The landmark of this site was a phenylalanine on a target helix, with side chains from both binder helices gathered around its ring. The target was an AraC family transcriptional regulator from Gammaproteobacteria, possibly just one domain of it, and the binder was a 69-residue minibinder.

Target sequence: MSTITVAIVITEGFSTFHVSVPLILFGEILEGKALFSRRVCAEEPGLIWSAEGTAMRAEYGLDALAEADIVIIPFWKHIHERPSETLLSALVAAWKNGAQVVGLCLGSFVLAYTGLLDGKRAATHWEAERDFQMLFPAVHLDVNVLYVEDERISTSAGTAAALDCCLH

Starting binder: NRAFREEEEDFERSFNSLFRFYIRVLRRNGVDEEVIEKNSKLLERDARDYIREAREFFREYRRRRRRRQ

Predicted starting complex, target first:
């Protein structure tokens, strides 16, 4: 079985805590071999500076999103700021090529800006639900669920719960 | 201080949500439920270790940045 490629998108001012989530989850070795290959991607490859004042190297550009099996937007800082056309186009191309596309927390706003969520079900950060509805009235925002997948687009609201990785 | 508490809560929310997606990916790729359960316990441990280490790291990092030459 070939390795599953996971592209993690970061931008200037990213949150290290949000970006660490996919790095932890997709970094574990299963049965002595790596199932996942993580790629940290940015519009301009190189050193990307976090909001906390540290740096992370993005070794890939956004063209790598079209080659990924899974694309994750872990964070977005400015909900009213439309992402660059380069990022939006790269996300659309990845989805059209069959990728699973995931928006965590406020990353769901980036997915909404692509237009891919129009007419679909979605979730977003619980504190941002009103803003999301006002900005994206064509998206069917479901305020009663923690997680939604619709046509390979996954979005989540999350809850303020302690870590619980047990299957229930 | 307050920023770290909010960031830890956001980390926990994001981790729990992406964890559900992660489990679905493993199942779609035919990973046995016993392997999924073992790996899930390791990931929970790793996430807890990250929070503890990140808290200590950023506390020390901010202390260094406030020092003058």
């Amino acid at each position: 079985m070939s390795t599953i490629t996971v592209a993690i998108v970061i931008t200037e001012g990213f949150s290290t805590f949000h970006v660490s989530v996919p790095l932890i989850l997709f970094g574990e070795i299963l049965e002595g071999k790596a199932l996942f290959s993580r790629r940290v991607c940015a519009e301009e490859p190189g050193l990307i500076w976090s909001a906390e004042g540290t740096a992370m190297r993005a070794e890939y550009g956004l063209d790598a999103l079209a080659e990924a099996d899974i694309v994750i937007i872990p964070f977005w800082k400015h909900i009213h700021e439309r992402p660059s056309e380069t990022l939006l186009s790269a996300l659309v191309a990845a989805w059209k090529n069959g990728a699973q596309v995931v928006g965590l927390c406020l990353g769901s706003f980036v997915l909404a800006y692509t237009g891919l969520l129009d007419g679909k079900r979605a979730a977003t950060h619980w504190e941002a639900e009103r803003d999301f509805q006002m900005l994206f009235p064509a998206v069917h925002l479901d305020v009663n669920v923690l997680y939604v997948e619709d046509e390979r687009i996954s979005t989540s609201a999350g809850t303020a719960a302690a870590l619980d990785c047990c299957l229930h | 201080n307050r920023a770290f508490r909010e960031e830890e809560e956001d980390f926990e929310r994001s981790f729990n949500s992406l964890f559900r997606f992660y489990i679905r990916v493993l199942r779609r790729n035919g990973v046995d439920e016993e392997v999924i359960e073992k790996n899930s316990k390791l990931l929970e441990r790793d996430a807890r270790d990250y929070i503890r280490e990140a808290r200590e790291f950023f506390r020390e990092y901010r202390r260094r940045r406030r020092r003058r030459q």

That landmark was target Phe17. The binder's first helix ran from there across a hydrophobic surface including target Val21, Leu25, Phe26 and Phe36, and its second helix came back alongside. All structures and changes in binding described here were computed, and none was checked by experiment. Each round mutated the parent, meaning the best binder up to that point.

## Round 1: positions 11 and 35

The Phe11→Leu/Val35→Asn mutations were predicted to compromise affinity severely. Binder Phe11 had rested on target Phe17, Ser20, Val21 and Ile24, while Val35 touched only target Glu31. The variant could not be placed reliably on the target. Shrinking a well-packed aromatic ring seems the likelier cause, although neither mutation was tried alone.

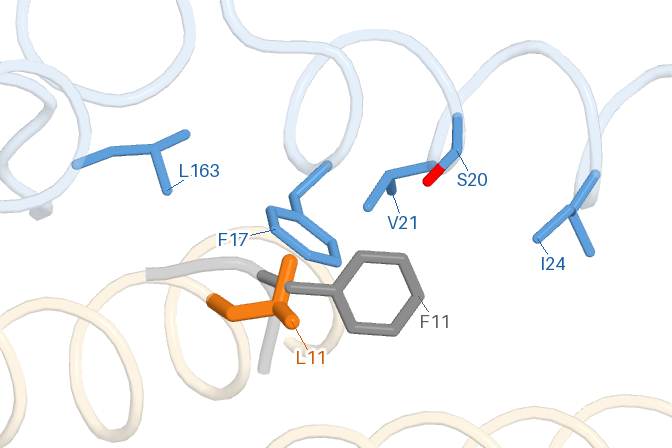
Phe11→Leu near target Phe17, Ser20, Val21 and Ile24, with the old side chain gray, the new one orange and target residues blue. Throughout, dashed lines are the polar contacts of just the one model drawn; the text counts only contacts that most of the models share.

## Round 2: positions 24 and 51

Binding after Arg24→Ala/Ile51→Phe was computed to be weaker. Binder Arg24 had lain against target Tyr147 and formed a salt bridge with Glu149, and alanine kept neither contact. The new Phe51 reached target Phe17, but that apparently did not cover the losses, which included binder Tyr50's hydrogen bond to target Ser20.

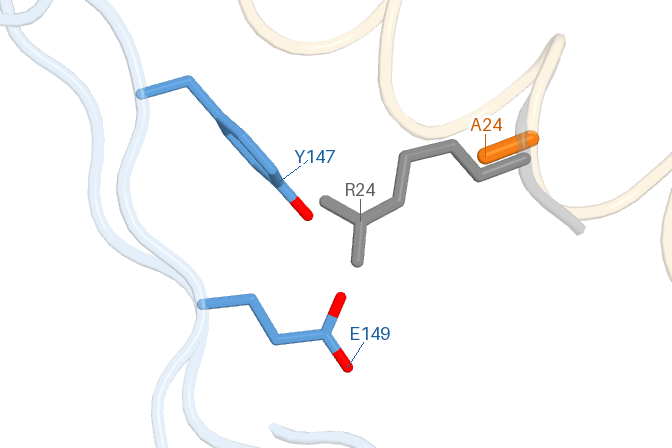
Arg24→Ala beside target Tyr147 and Glu149.

## Round 3: positions 44 and 57

The Glu44→Ala/Phe57→Leu variant was expected to bind about as strongly as the parent. Binder position 44 only grazed the target near Cys166 with either side chain. Leu57 gave up the phenylalanine's contact with target Thr54, suggesting that this contact contributed little.

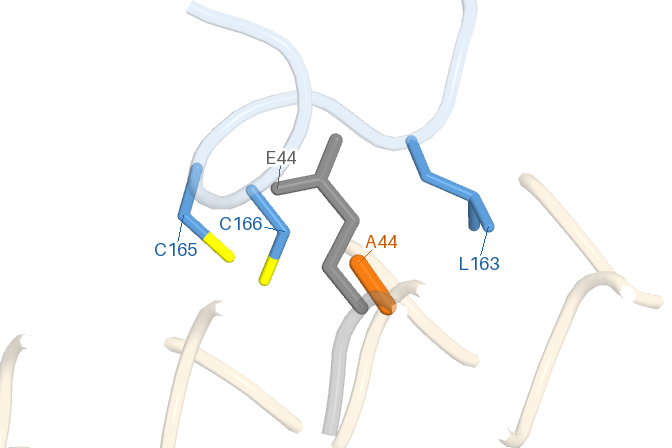
Glu44→Ala near target Leu163, Cys165 and Cys166.

## Round 4: positions 22 and 24

The Tyr22→Val/Arg24→Glu mutations sharply reduced predicted affinity, leaving no trustworthy model of the complex. Binder Tyr22 had covered target Leu25, Phe26 and Phe36, a span too wide for valine. Glutamate at 24 would also put a negative charge where arginine had paired with target Glu149. Either change could have done the damage.

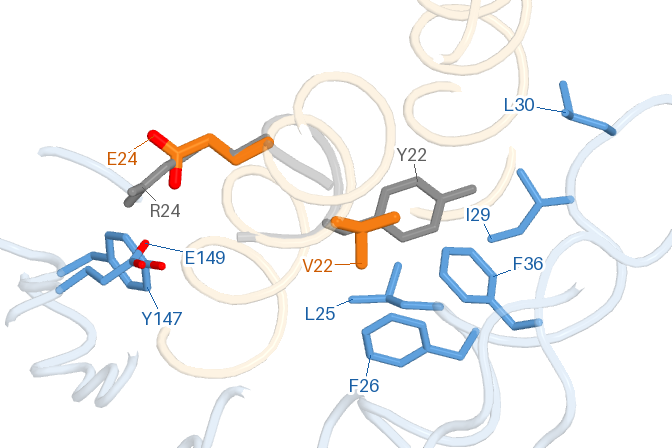
Tyr22→Val/Arg24→Glu with target Leu25, Phe26, Phe36, Tyr147 and Glu149.

## Round 5: positions 17 and 44

Binding after Ser17→His/Glu44→Tyr was predicted to be far weaker. Binder Ser17 had only brushed the target around Tyr147 and Ser156, and Glu44 had hardly reached Cys166. Both replacements added bulk, so crowding was possible, but with no dependable bound structure the contacts could not explain the result.

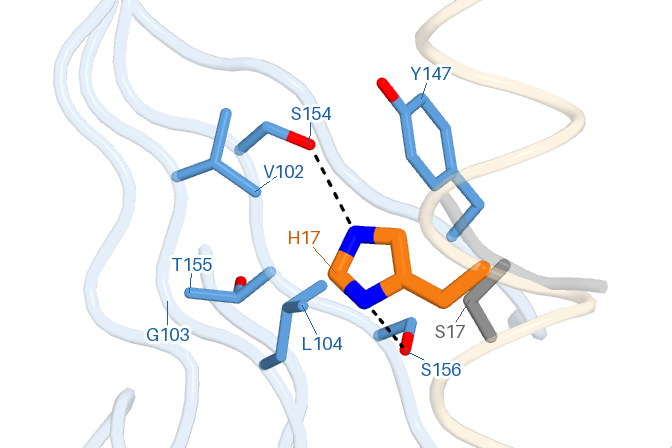
Ser17→His near target Leu104, Tyr147, Ser154 and Ser156.

## Round 6: position 44

The Glu44→Lys variant bound about as well as the parent in the calculations. The lysine made no lasting contact, replacing a glutamate that had scarcely touched target Cys166. Charge seemed to matter little at this rim position.

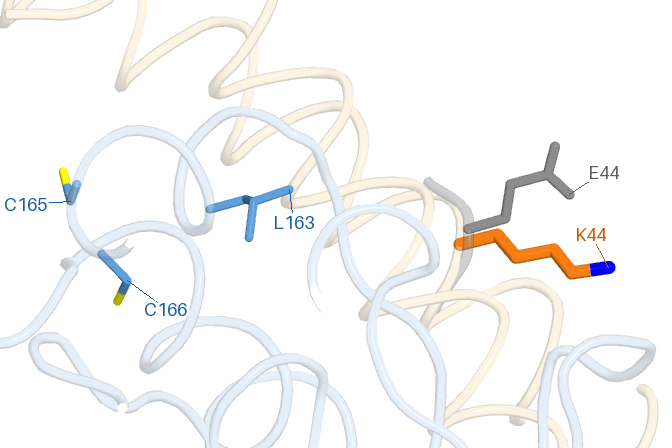
Glu44→Lys near target Leu163, Cys165 and Cys166.

## Round 7: position 26

The Leu26→Phe mutation was predicted to cut affinity drastically. Binder Leu26 had sat against target Phe36, and with phenylalanine there the binding mode became uncertain. Both side chains are hydrophobic, so the problem was probably shape, with a rigid ring failing to fit where leucine had.

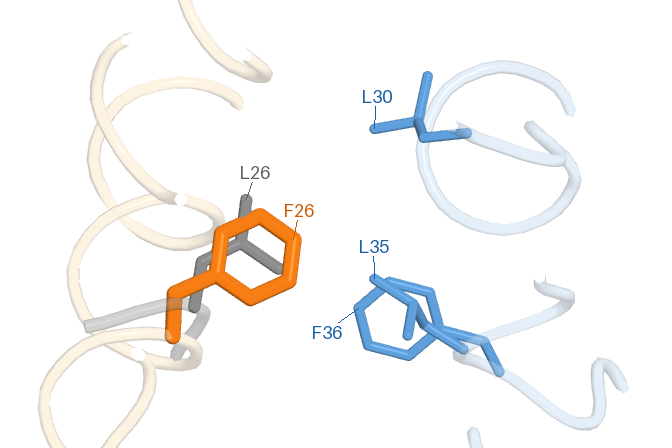
Leu26→Phe beside target Leu30, Leu35 and Phe36.

## Round 8: positions 13 and 15

Modelled binding after Arg13→Gln/Phe15→Tyr was weaker. Binder Gln13 made a hydrogen bond to the backbone of target Thr159 but lost the arginine's contacts with Trp126 and Ala160. Tyr15 stayed on target Val21 and Leu25 and lost Leu163. Its hydroxyl may have suited those greasy surroundings poorly, though the two effects could not be separated.

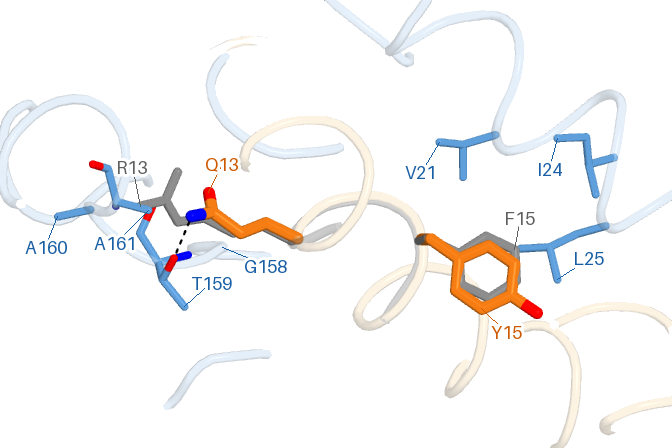
Arg13→Gln/Phe15→Tyr with target Val21, Leu25, Gly158, Thr159 and Ala160.

## Round 9: positions 17 and 39

The Ser17→His/Asn39→Met variant was predicted to bind about as strongly as the parent. Binder His17 nestled against target Leu104 and Tyr147 and hydrogen-bonded to Ser154 and Ser156, while Met39 lost the asparagine's contacts with target Glu28 and Leu30. Gains and losses may have cancelled. Since histidine could fit here, suspicion for round 5 shifted toward Tyr44 or that particular pairing.

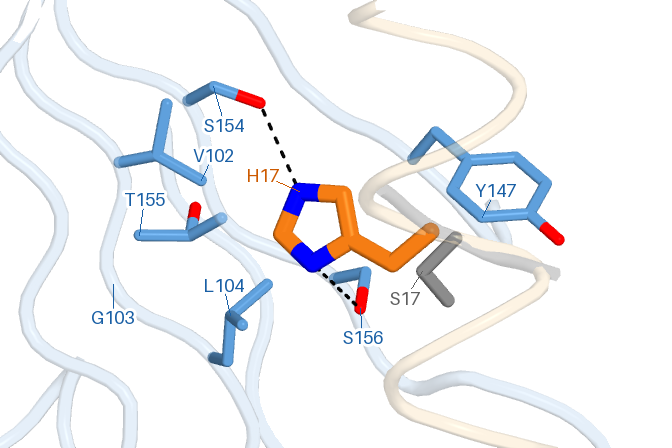
Ser17→His among target Leu104, Tyr147, Ser154, Thr155 and Ser156.

## Round 10: positions 10 and 58

The Asp10→Gln/Phe58→Leu mutations lowered computed affinity greatly. Binder Gln10 kept its contact with target His18 and added a hydrogen bond. However, Phe58 had spanned target Thr16, Phe17, Glu52 and Thr54, and leucine reached only Phe17. Binder Tyr61 also lost its hydrogen bond to the target Gly53 backbone, so loosening at this end was the more plausible explanation.

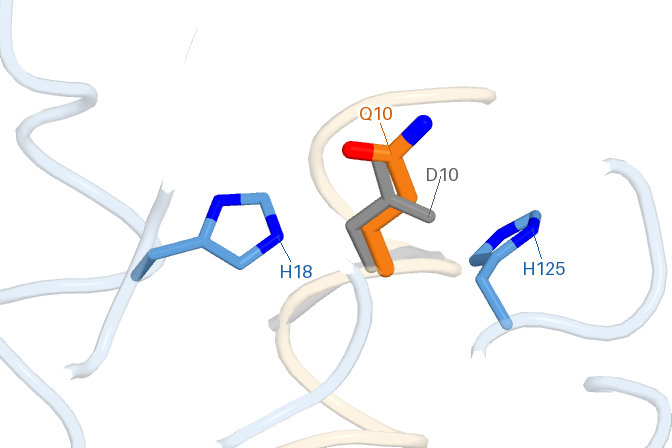
Asp10→Gln beside target His18 and His125.

## Round 11: positions 19 and 24

Binding after Phe19→Arg/Arg24→Leu was expected to be weaker. Binder Arg19 still leaned on target Leu25, but brought a charge to a hydrophobic contact. Leu24 could not pair with target Glu149 and hardly met Tyr147. All three replacements of Arg24 had accompanied a predicted loss, although always alongside a second mutation.

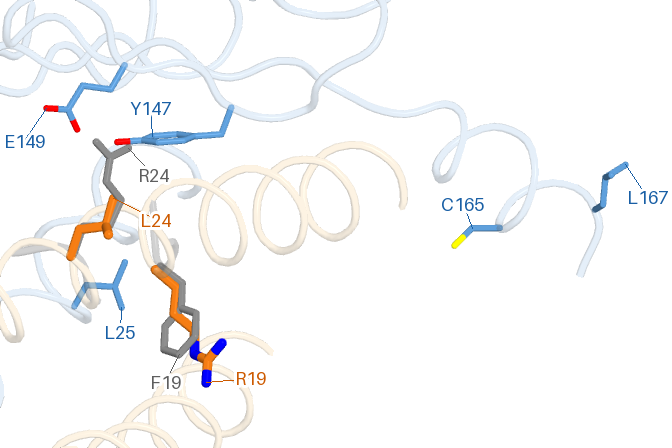
Phe19→Arg/Arg24→Leu with target Leu25, Tyr147 and Glu149.

## Round 12: positions 46 and 50

The Asp46→Glu/Tyr50→Trp variant was predicted to bind more strongly, and it became the parent. Binder Trp50 gave up the tyrosine's hydrogen bond to target Ser20, but its broader ring added Thr16 and Phe17 to the packing against Ser20 and Ile24. Asp46 had been close to the like-charged target Glu28, whereas Glu46 stayed clear. Wider packing and less repulsion could both have helped.

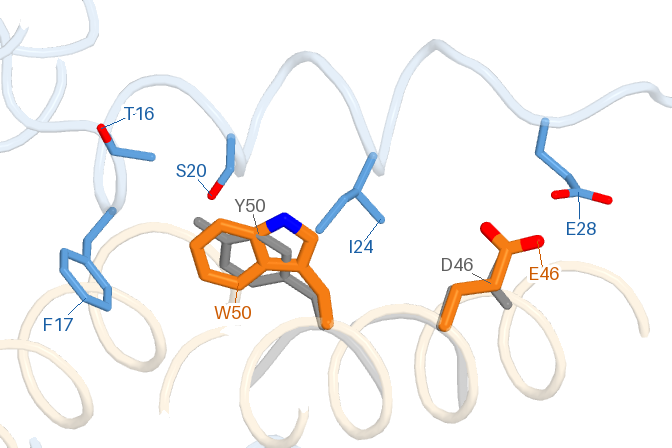
Asp46→Glu/Tyr50→Trp with target Thr16, Phe17, Ser20, Ile24 and Glu28.

## Round 13: position 43

The Leu43→Lys mutation boosted predicted affinity and was carried forward. Binder Lys43 kept the leucine's packing against target Ile24 and Leu25 and added hydrogen bonds to the backbone of Ile24 and Glu28. Lysine probably suited this spot because its hydrocarbon stem can cover nonpolar surface while its amine reaches carbonyl oxygens. Nearby, binder Tyr22 gained a hydrogen bond to the target Leu25 backbone.

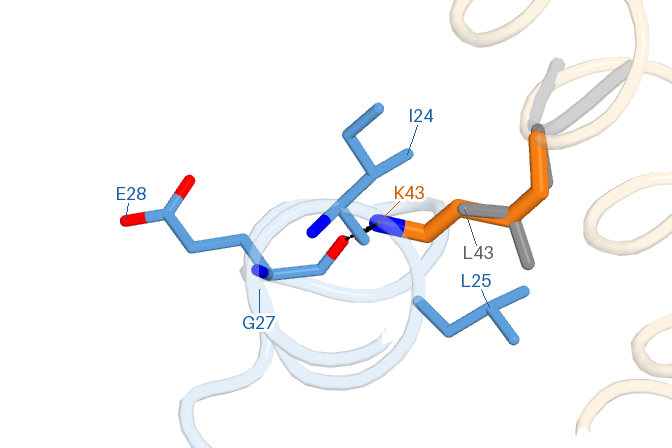
Leu43→Lys beside target Ile24, Leu25, Gly27 and Glu28.

## Round 14: position 13

Computed binding after Arg13→Glu was about the same. In this parent, binder Arg13 touched target Gly158 and Thr159, and glutamate kept only Thr159. Tolerance of a charge reversal suggested that the arginine was doing little electrostatic work.

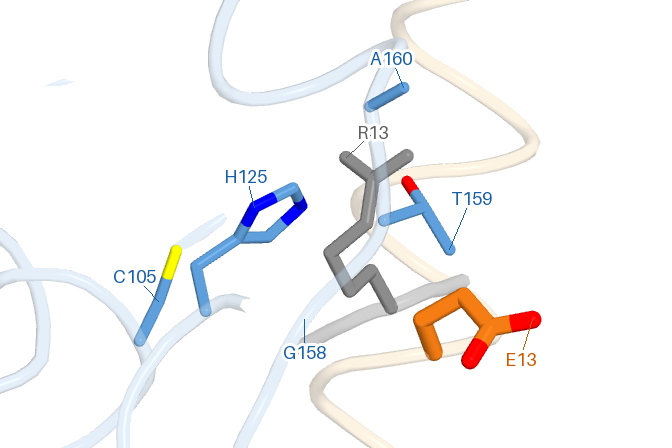
Arg13→Glu near target His125, Gly158 and Thr159.

## Round 15: positions 13 and 48

The Arg13→Trp/Arg48→Trp variant was expected to match the parent's binding, and was not kept. Binder Trp13 added contacts with target Cys105 and Ala157, including a hydrogen bond to the Ala157 backbone. Position 48 traded target Leu163 for Leu167 and His168. The contacts did not explain why the extra packing brought no gain, but position 13 again looked permissive, making Tyr15 the likelier problem in round 8.

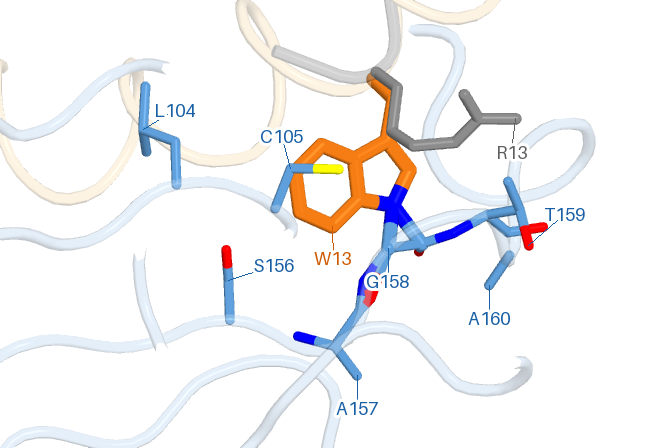
Arg13→Trp near target Cys105, Ala157, Gly158 and Thr159.

## Round 16: positions 14 and 20

The Ser14→Thr/Arg20→Leu mutations raised modelled affinity, and both entered the parent. Binder Ser14 had touched only target Val21, while threonine, with one more methyl group, also reached His18 and Leu104. Position 20 went from no regular contact to skimming target Tyr147. Filling a small gap at 14 is the more obvious explanation, though it was not tested separately.

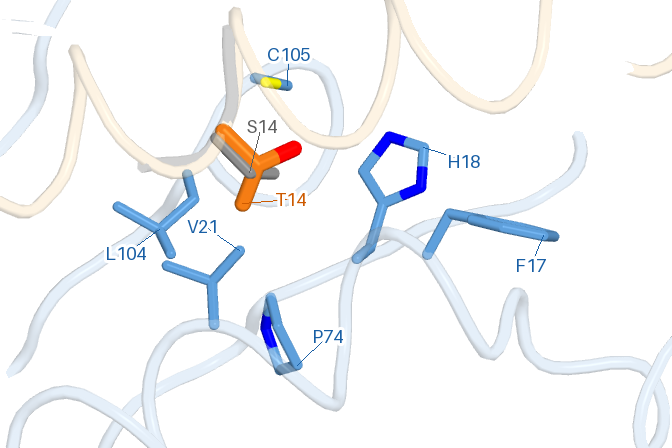
Ser14→Thr among target His18, Val21 and Leu104.

## Round 17: position 19

Binding after Phe19→Leu was predicted to be weaker. Binder Phe19 had rested on target Leu25, which the smaller leucine only just reached. Together with the arginine variant in round 11, this suggested that the position preferred a large nonpolar ring.

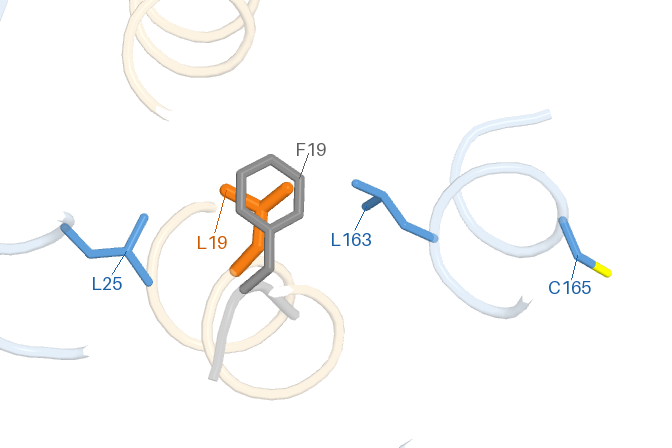
Phe19→Leu near target Leu25, Leu163 and Cys165.

## Round 18: positions 22 and 44

The Tyr22→Phe/Glu44→Gln variant bound about as strongly as the parent in the prediction. Binder Phe22 lost the hydrogen bond to the target Leu25 backbone but still covered Leu25, Phe26 and Phe36. Position 44 remained marginal, near target Leu167. Alongside the valine in round 4, this implied that the ring at 22 mattered more than its hydroxyl.

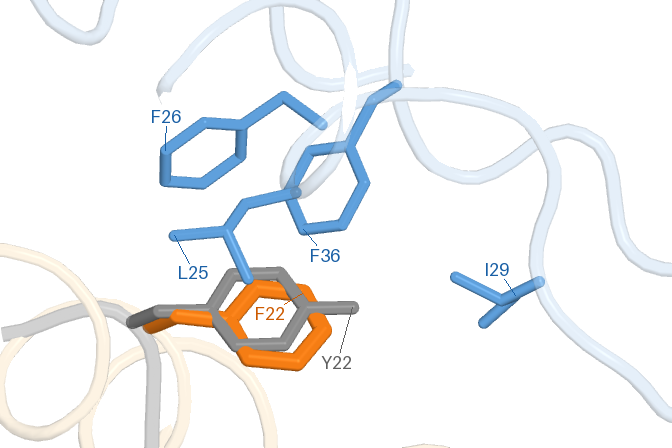
Tyr22→Phe against target Leu25, Phe26 and Phe36.

## Round 19: positions 7 and 39

The Glu7→Lys/Asn39→Ile mutations were predicted to leave affinity about unchanged. Binder Lys7 turned a like-charge encounter with target Glu52 into a salt bridge. Ile39 kept target Ile29 but lost the asparagine's packing and backbone hydrogen bond with Leu30, and binder Phe58 lost contacts too. These changes may have offset one another, and the parent stayed.

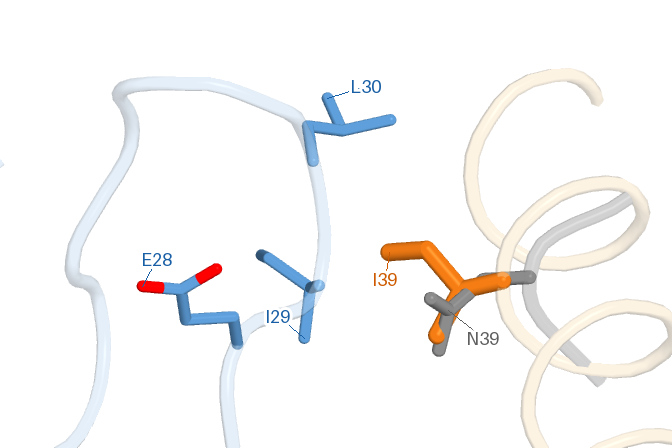
Asn39→Ile beside target Glu28, Ile29 and Leu30.

## The resulting design

The best design came from round 16 and carried Ser14→Thr/Arg20→Leu/Leu43→Lys/Asp46→Glu/Tyr50→Trp. It was predicted to bind far better than the starting binder, with a confidently modelled interface.

Final binder: NRAFREEEEDFERTFNSLFLFYIRVLRRNGVDEEVIEKNSKLKEREARDWIREAREFFREYRRRRRRRQ

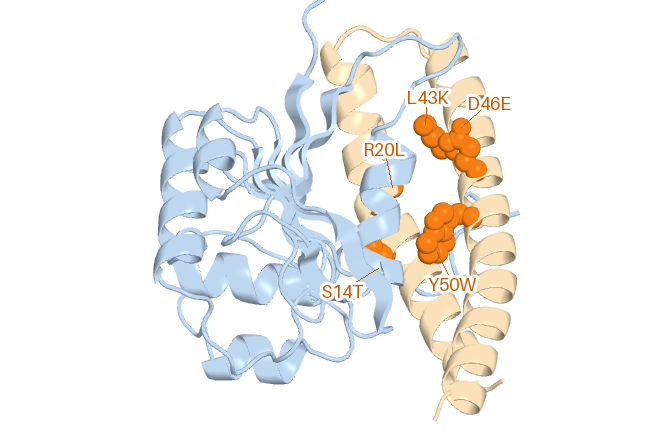
The whole final complex, with the target pale blue, the binder pale orange and side chains that differ from the start shown as orange spheres.

For this target, the predictions favored large aromatics at binder positions 11, 50 and 58 around target Phe17, phenylalanine at 15 and 19 over target Leu25, and tyrosine or phenylalanine at 22. Leucine at 26 suited target Phe36. Binder Leu18, Phe21 and Val25 also sat in the hydrophobic core of the interface, but were never varied.

The favored polar residues were Lys43, reaching the target backbone, and Arg24, paired with target Glu149. Threonine at 14 and glutamate at 46 belonged to improved designs as well. As with 11, 15, 22, 24, 50 and 58, the evidence for them came from paired mutations.

The predictions argued against shrinking the well-packed aromatics, enlarging Leu26 or removing Arg24, and possibly against tyrosine at 44. Otherwise, binder positions 13, 44 and 57 accepted changes with little computed effect, and a new hydrogen bond or salt bridge offered no assurance of a gain when packing was lost elsewhere.